The starting design is a nanobody modelled against RuvC, the crossover junction endodeoxyribonuclease of Gloeobacter violaceus. It sits across the target's strands and a neighbouring helix, held by CDR2 and CDR3.

Target sequence: MCGMRILGLDPGVAILGYGVLDFFDSAPPVVCDYGIVQTSAKTAFEARLAAIYEDINSLFSAHKPDLVAIEKLFFYKMGNTISVAQARGVVLLCAAQHGVPYVEFSPPQVKLALTGDGRADKRAIQEAVQRELGLITMPKPDDAADALAIALTGWFHHLPPAAREAVPAYSVG

Starting nanobody: QLQLVESGGGLVQAGGSMRLSCAASRNVRSYVMGWHRQAPGKQRELVAKIFVKKTYYADSVKGRFTISRDNTKNTVYLQMNSLKVEDTAVYYCAAYNISYEKTYWGQGTQVTVSS

Numbering runs sequentially along each chain, without an antibody scheme. In CDR2, Phe51 and Val52 cover target Met4 and Leu67, while Lys53 and Lys54 form salt bridges with target Asp66 and Asp25, respectively. In CDR3, Ile98 rests against target Phe105 and His157, and Ser99 and Tyr100 hydrogen-bond to target Glu104.

All structures here are computational predictions, and all outcomes are calculated from their interfaces rather than measured. Each candidate is built from, and compared with, the best design so far, called the parent sequence.

## Candidate 1: Phe51→Trp

Phe51→Trp makes predicted binding slightly stronger and enters the parent sequence. The CDR2 phenylalanine lies between target strand residues Met4 and Leu67 and helix residue His158. Tryptophan keeps these partners and also reaches target Trp155, so the larger ring probably fills this mostly nonpolar site more completely. Binder Ser30 also gains a hydrogen bond to the backbone of target Tyr102.

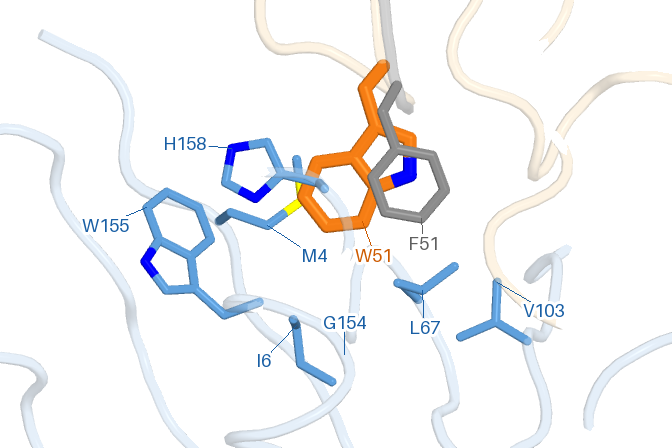
Phe51→Trp, with the old side chain gray, the new one orange and target residues, including Met4, Leu67, Trp155 and His158, blue. In every panel, a dashed line is a polar contact in that particular model; the text follows the consensus of the predictions, so the two can differ.

## Candidate 2: Ile98→Asn

With Ile98→Asn the modelled interface deteriorates, and isoleucine stays. In the parent sequence it touches target Val103, Phe105, His157 and His158. Asparagine hydrogen-bonds to target Gln109 and the Glu104 backbone, but loses Val103 and His158 as the pose shifts. The polar bonds apparently cannot replace nonpolar cover of this patch.

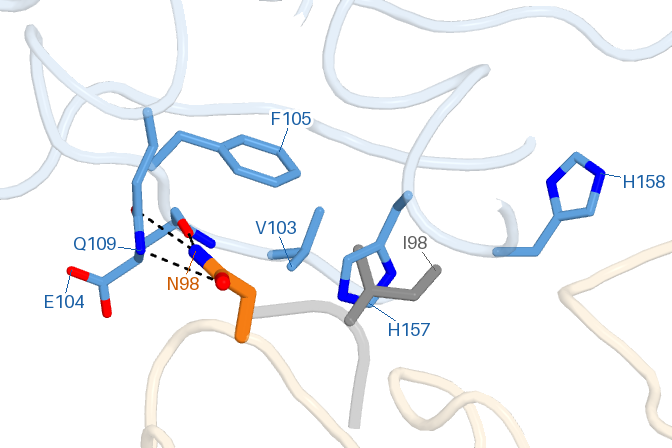
Ile98→Asn among target Val103, Glu104, Phe105, Gln109 and His157.

## Candidate 3: Ser30→Met/Lys49→Tyr

Predicted binding is slightly weaker for Ser30→Met/Lys49→Tyr, and the pair is dropped. In CDR1, methionine exchanges serine's hydrogen bond to the target Tyr102 backbone for packing. In CDR2, where lysine only grazes target His158 and Pro160, tyrosine lies along that stretch and hydrogen-bonds to His158. Binder Trp51, however, loses target Trp155. Neither edit can be blamed alone.

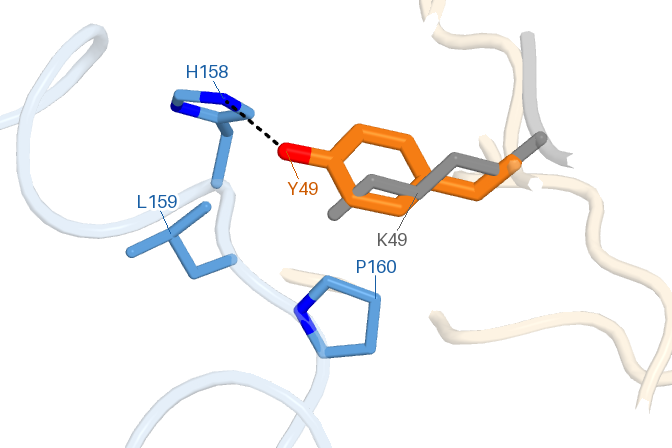
Lys49→Tyr beside target His158, Leu159 and Pro160.

## Candidate 4: Val52→Phe

Val52→Phe leaves predicted binding about the same and is not adopted. Valine touches target Met4 and Asp66, whereas phenylalanine spreads over Met4, Leu67 and Pro101. Next door, binder Lys53 loses its hold on target Gly3 and Met4, which may cancel what the ring adds.

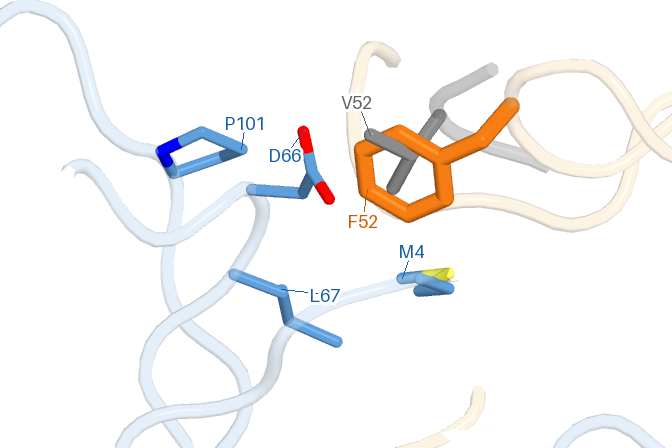
Val52→Phe with target Met4, Asp66, Leu67 and Pro101.

## Candidate 5: Lys53→Ala

Lys53→Ala makes little difference to predicted binding, so the parent sequence stands. Lysine bridges to target Asp66, lies against Met4 and hydrogen-bonds to the Gly3 backbone, while alanine has no lasting partner. The nanobody shifts and brings its Tyr96 against target residues 157 to 159, possibly compensating for the loss.

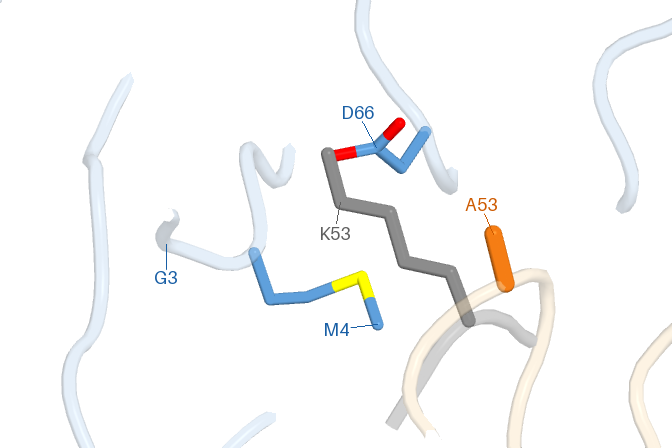
Lys53→Ala near target Gly3, Met4 and Asp66.

## Candidate 6: Val52→Arg

After Val52→Arg, predicted binding is far weaker, and the edit is discarded. The nanobody can no longer be placed reliably, so its new contacts cannot be interpreted. A long, charged side chain may be a poor match for target Met4, which both valine and phenylalanine cover with hydrocarbon.

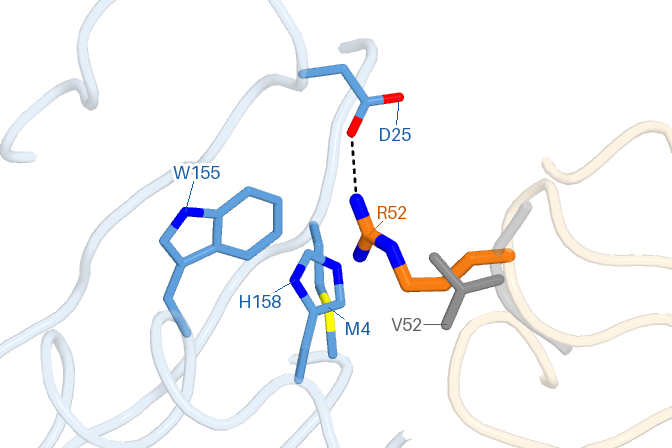
Val52→Arg, with the old binder laid onto the new pose, near target Met4, Asp25, Trp155 and His158.

## Candidate 7: Trp51→His/Lys54→Tyr

The modelled interface deteriorates sharply with Trp51→His/Lys54→Tyr, and neither is kept. No dependable pose emerges. Histidine offers a smaller, more polar ring to target Met4 and Leu67, and tyrosine cannot reproduce lysine's salt bridge to target Asp25. Either change, or both, could be responsible.

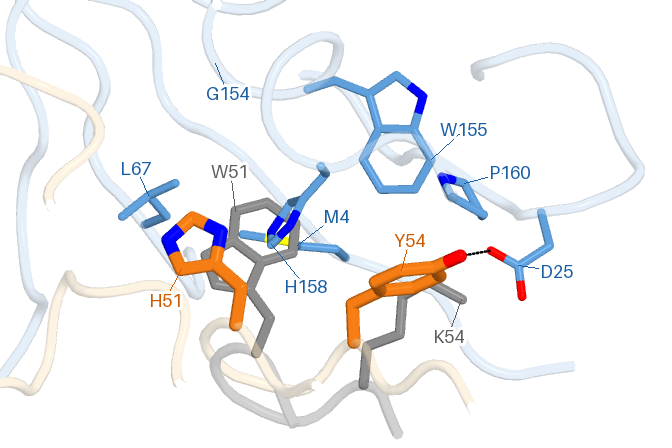
Trp51→His/Lys54→Tyr with target Met4, Asp25, Leu67, Trp155 and His158.

## Candidate 8: Arg29→Ala/Asn97→Asp

Arg29→Ala/Asn97→Asp gives stronger predicted binding, and both edits join the parent sequence. In CDR1, alanine retains arginine's contact with target Pro101 but gives up its hydrogen bond to the target Gly99 backbone. CDR3 position 97 has no persistent target partner before or after. The contacts do not explain the gain, and the two contributions cannot be separated.

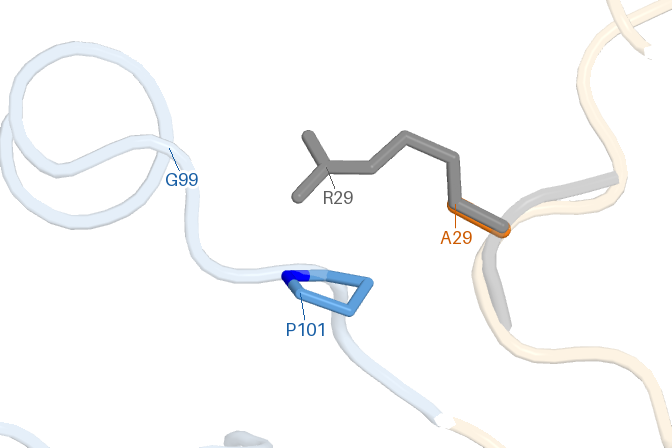
Arg29→Ala beside target Gly99 and Pro101.

## Candidate 9: Ser30→Trp

Ser30→Trp weakens predicted binding and is set aside. The indole spreads over target Pro101, Tyr102 and Val103, but serine's hydrogen bond to the Tyr102 backbone disappears, as do CDR3 contacts with target His158 and Gln109. Methionine also removes that bond, which suggests that a small hydroxyl suits this exposed backbone better than bulk.

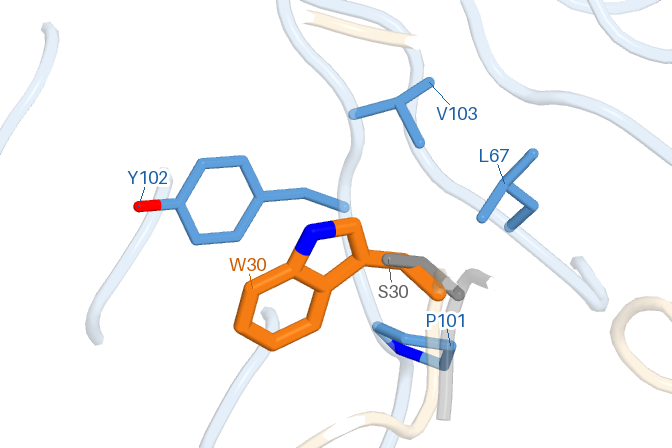
Ser30→Trp with target Leu67, Pro101, Tyr102 and Val103.

## Candidate 10: Lys54→Arg

Predicted binding is essentially unchanged by Lys54→Arg, and lysine remains. Both side chains pair with target Asp25 and lean against Trp155. Arginine adds target Met4, while CDR3 loses hydrogen bonds to target Gln109. Either positive residue seems able to do the job.

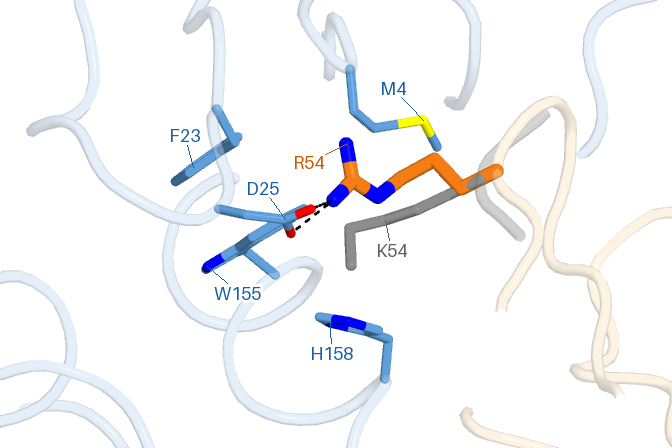
Lys54→Arg among target Met4, Phe23, Asp25 and Trp155.

## Candidate 11: Tyr56→Asp

With Tyr56→Asp the modelled interface improves, and the edit is carried forward. This CDR2 tyrosine hydrogen-bonds to target His158. Aspartate loses that bond and sits near target Asp25, where like charges would ordinarily repel. Nothing in these contacts accounts for the improvement.

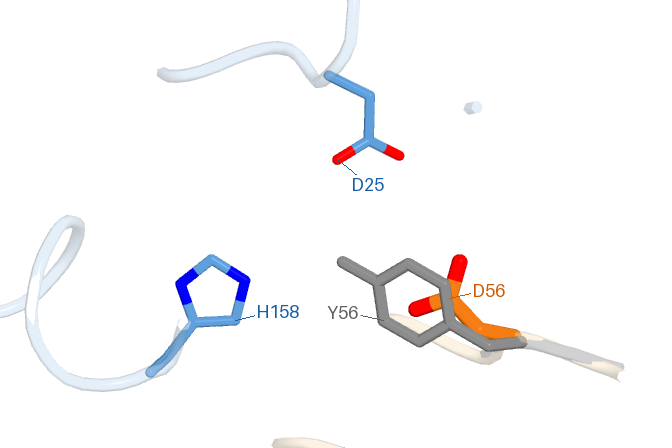
Tyr56→Asp near target Asp25 and His158.

## Candidate 12: Lys53→Trp

Lys53→Trp makes predicted binding far weaker and is rejected. Lysine's contacts with target Gly3, Met4 and Asp66 give way to a pose too uncertain to read. Since alanine is tolerated in an earlier parent sequence, the indole's bulk is a likelier cause than the missing charge alone.

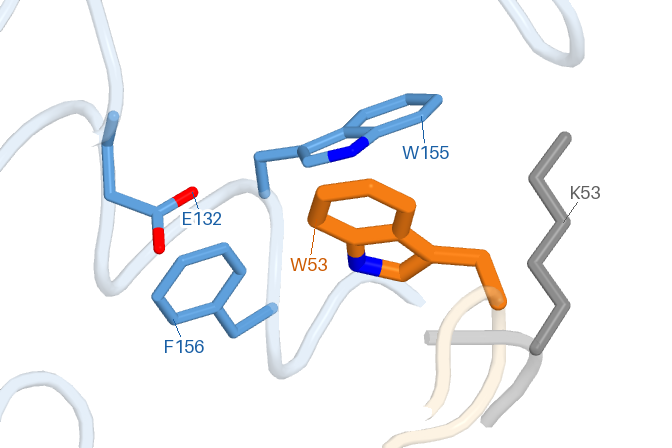
Lys53→Trp, with the old binder laid onto the new pose, near target Glu132, Trp155 and Phe156.

## Candidate 13: Lys53→Ile/Lys54→Tyr

For Lys53→Ile/Lys54→Tyr, predicted binding is much weaker, so both lysines stay. Isoleucine keeps only target Met4, and tyrosine hydrogen-bonds to target Asp25 while moving from Trp155 to His158. Neither position now forms a salt bridge. That may be the cost, although Tyr54 also appears in candidate 7 and is never tested alone.

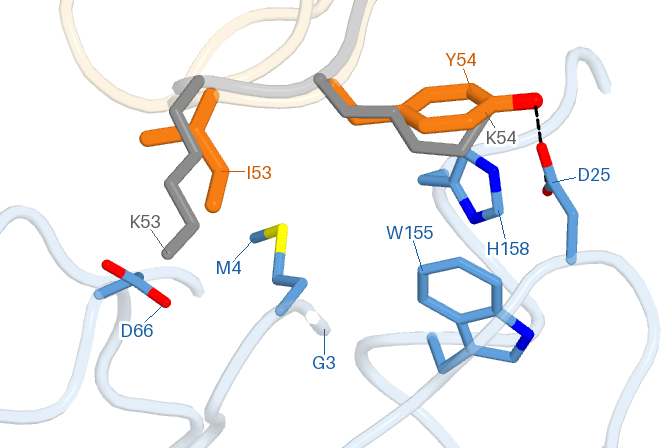
Lys53→Ile/Lys54→Tyr with target Met4, Asp25, Asp66, Trp155 and His158.

## Candidate 14: Val52→Trp

The modelled interface deteriorates with Val52→Trp, and valine is retained. Tryptophan keeps target Met4 and Asp66 and extends to Met1 and Gly3, but the pose shifts and binder Lys53 loses Gly3 and Met4. This position seems to accommodate a phenyl ring, while an indole may crowd it.

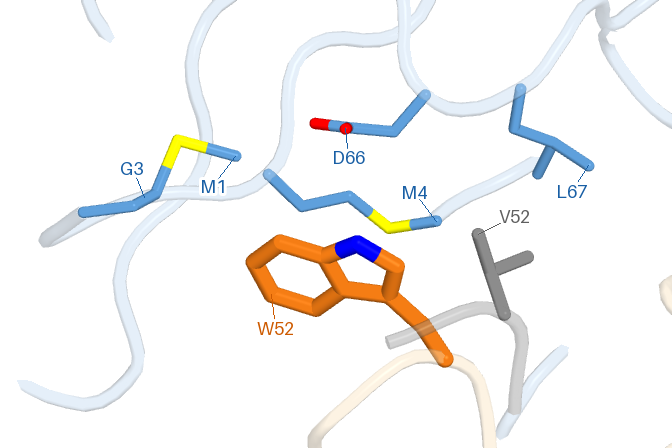
Val52→Trp beside target Met1, Gly3, Met4 and Asp66.

## Candidate 15: Ile98→Glu

Ile98→Glu greatly weakens predicted binding and goes no further. Glutamate keeps target His157 and finds a salt bridge with Arg164, but abandons Val103, Phe105 and His158. As with asparagine, a new polar interaction appears to be poor compensation for lost hydrophobic contact.

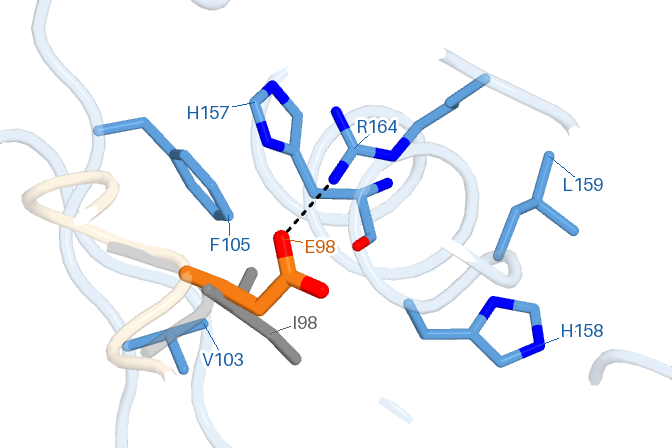
Ile98→Glu with target Val103, Phe105, His157, His158 and Arg164.

## Candidate 16: Ile98→Pro

Predicted binding is slightly stronger with Ile98→Pro, which enters the parent sequence. Proline gives up target Phe105 but keeps nonpolar contact with Val103, His157 and His158. Nearby, binder Tyr96 gains hydrogen bonds to the backbone of target His157 and Leu159. By restricting its own backbone, proline may favor a CDR3 shape that seats this tyrosine.

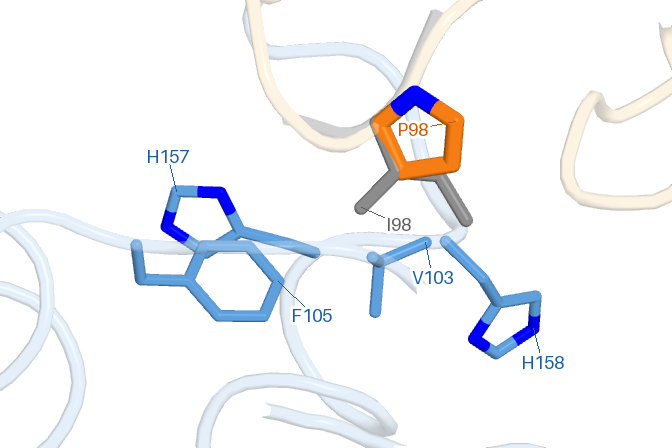
Ile98→Pro among target Val103, Phe105, His157 and His158.

## Candidate 17: Tyr96→Ile

Tyr96→Ile yields weaker predicted binding, leaving the parent sequence as it is. Tyrosine combines its hydrogen bonds to the target backbone with ring contacts along His158, Leu159 and Pro160. Isoleucine touches target Glu165 and Ala166 instead. Lacking both ring and hydroxyl, it probably cannot grip the end of the helix in the same way.

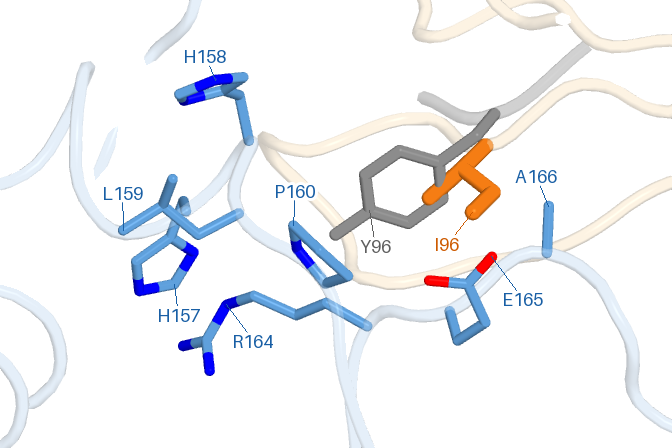
Tyr96→Ile with target His157, Leu159, Pro160, Glu165 and Ala166.

## Candidate 18: Val28→Thr/Trp51→Phe

With Val28→Thr/Trp51→Phe the modelled interface deteriorates, and neither edit is adopted. CDR1 position 28 makes no sustained contact in either form. Phenylalanine at 51 loses target Trp155, and binder Tyr96 loses contacts with target His157 and His158. This agrees with candidate 1, though Thr28 may contribute.

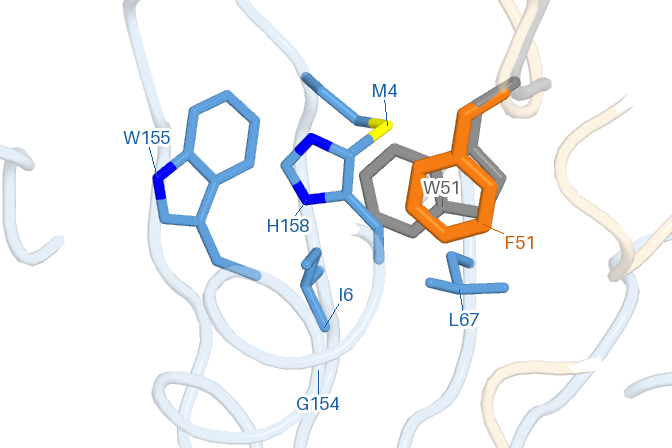
Trp51→Phe among target Met4, Leu67, Trp155 and His158.

## The resulting design

Candidate 16 is the best overall, with far stronger predicted binding than the starting design. It carries Arg29→Ala/Phe51→Trp/Tyr56→Asp/Asn97→Asp/Ile98→Pro.

Final nanobody: QLQLVESGGGLVQAGGSMRLSCAASRNVASYVMGWHRQAPGKQRELVAKIWVKKTDYADSVKGRFTISRDNTKNTVYLQMNSLKVEDTAVYYCAAYDPSYEKTYWGQGTQVTVSS

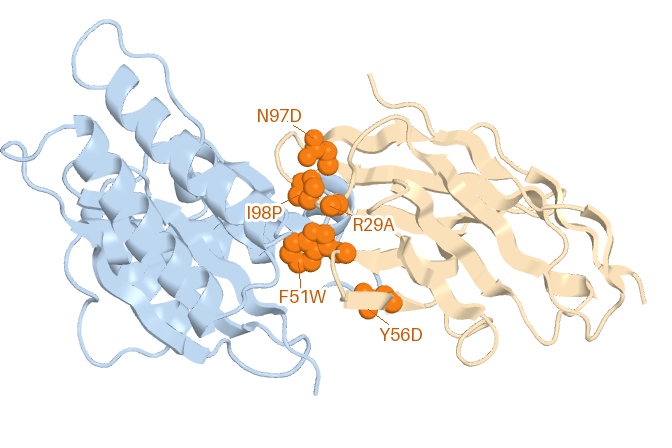
The whole final complex, with the target pale blue, the binder pale orange and the side chains that differ from the start as orange spheres.

## What this target wants from a binder

The predictions favor nonpolar cover where the target's strands meet its helix. In CDR2, that means tryptophan at 51, spanning target Met4, Leu67, Trp155 and His158, beside valine or phenylalanine at 52. Positive charges complement the flanking acidic loops, with lysine or arginine at 54 for target Asp25 and lysine at 53 for target Asp66, although alanine is tolerated at 53 in a shifted pose.

In CDR3, the models prefer proline at 98, closely followed by isoleucine, against target Val103, His157 and His158, and tyrosine at 96 to bond with the backbone where the helix ends. Binder Ser99 and Tyr100 hydrogen-bond to target Glu104, and binder Glu101 pairs with target Arg164, but these positions are never varied. In CDR1, serine is favored at 30 for the target Tyr102 backbone. Binder Asp56 and the Ala29/Asp97 pair are also favored, for reasons the contacts do not reveal.

The predictions argue against tryptophan at 30, 52 or 53, arginine at 52, polar or acidic residues at 98, and replacing both lysines at 53 and 54 with bulky neutral residues. On this surface, added contacts tend not to strengthen predicted binding when they displace those a neighbour already makes.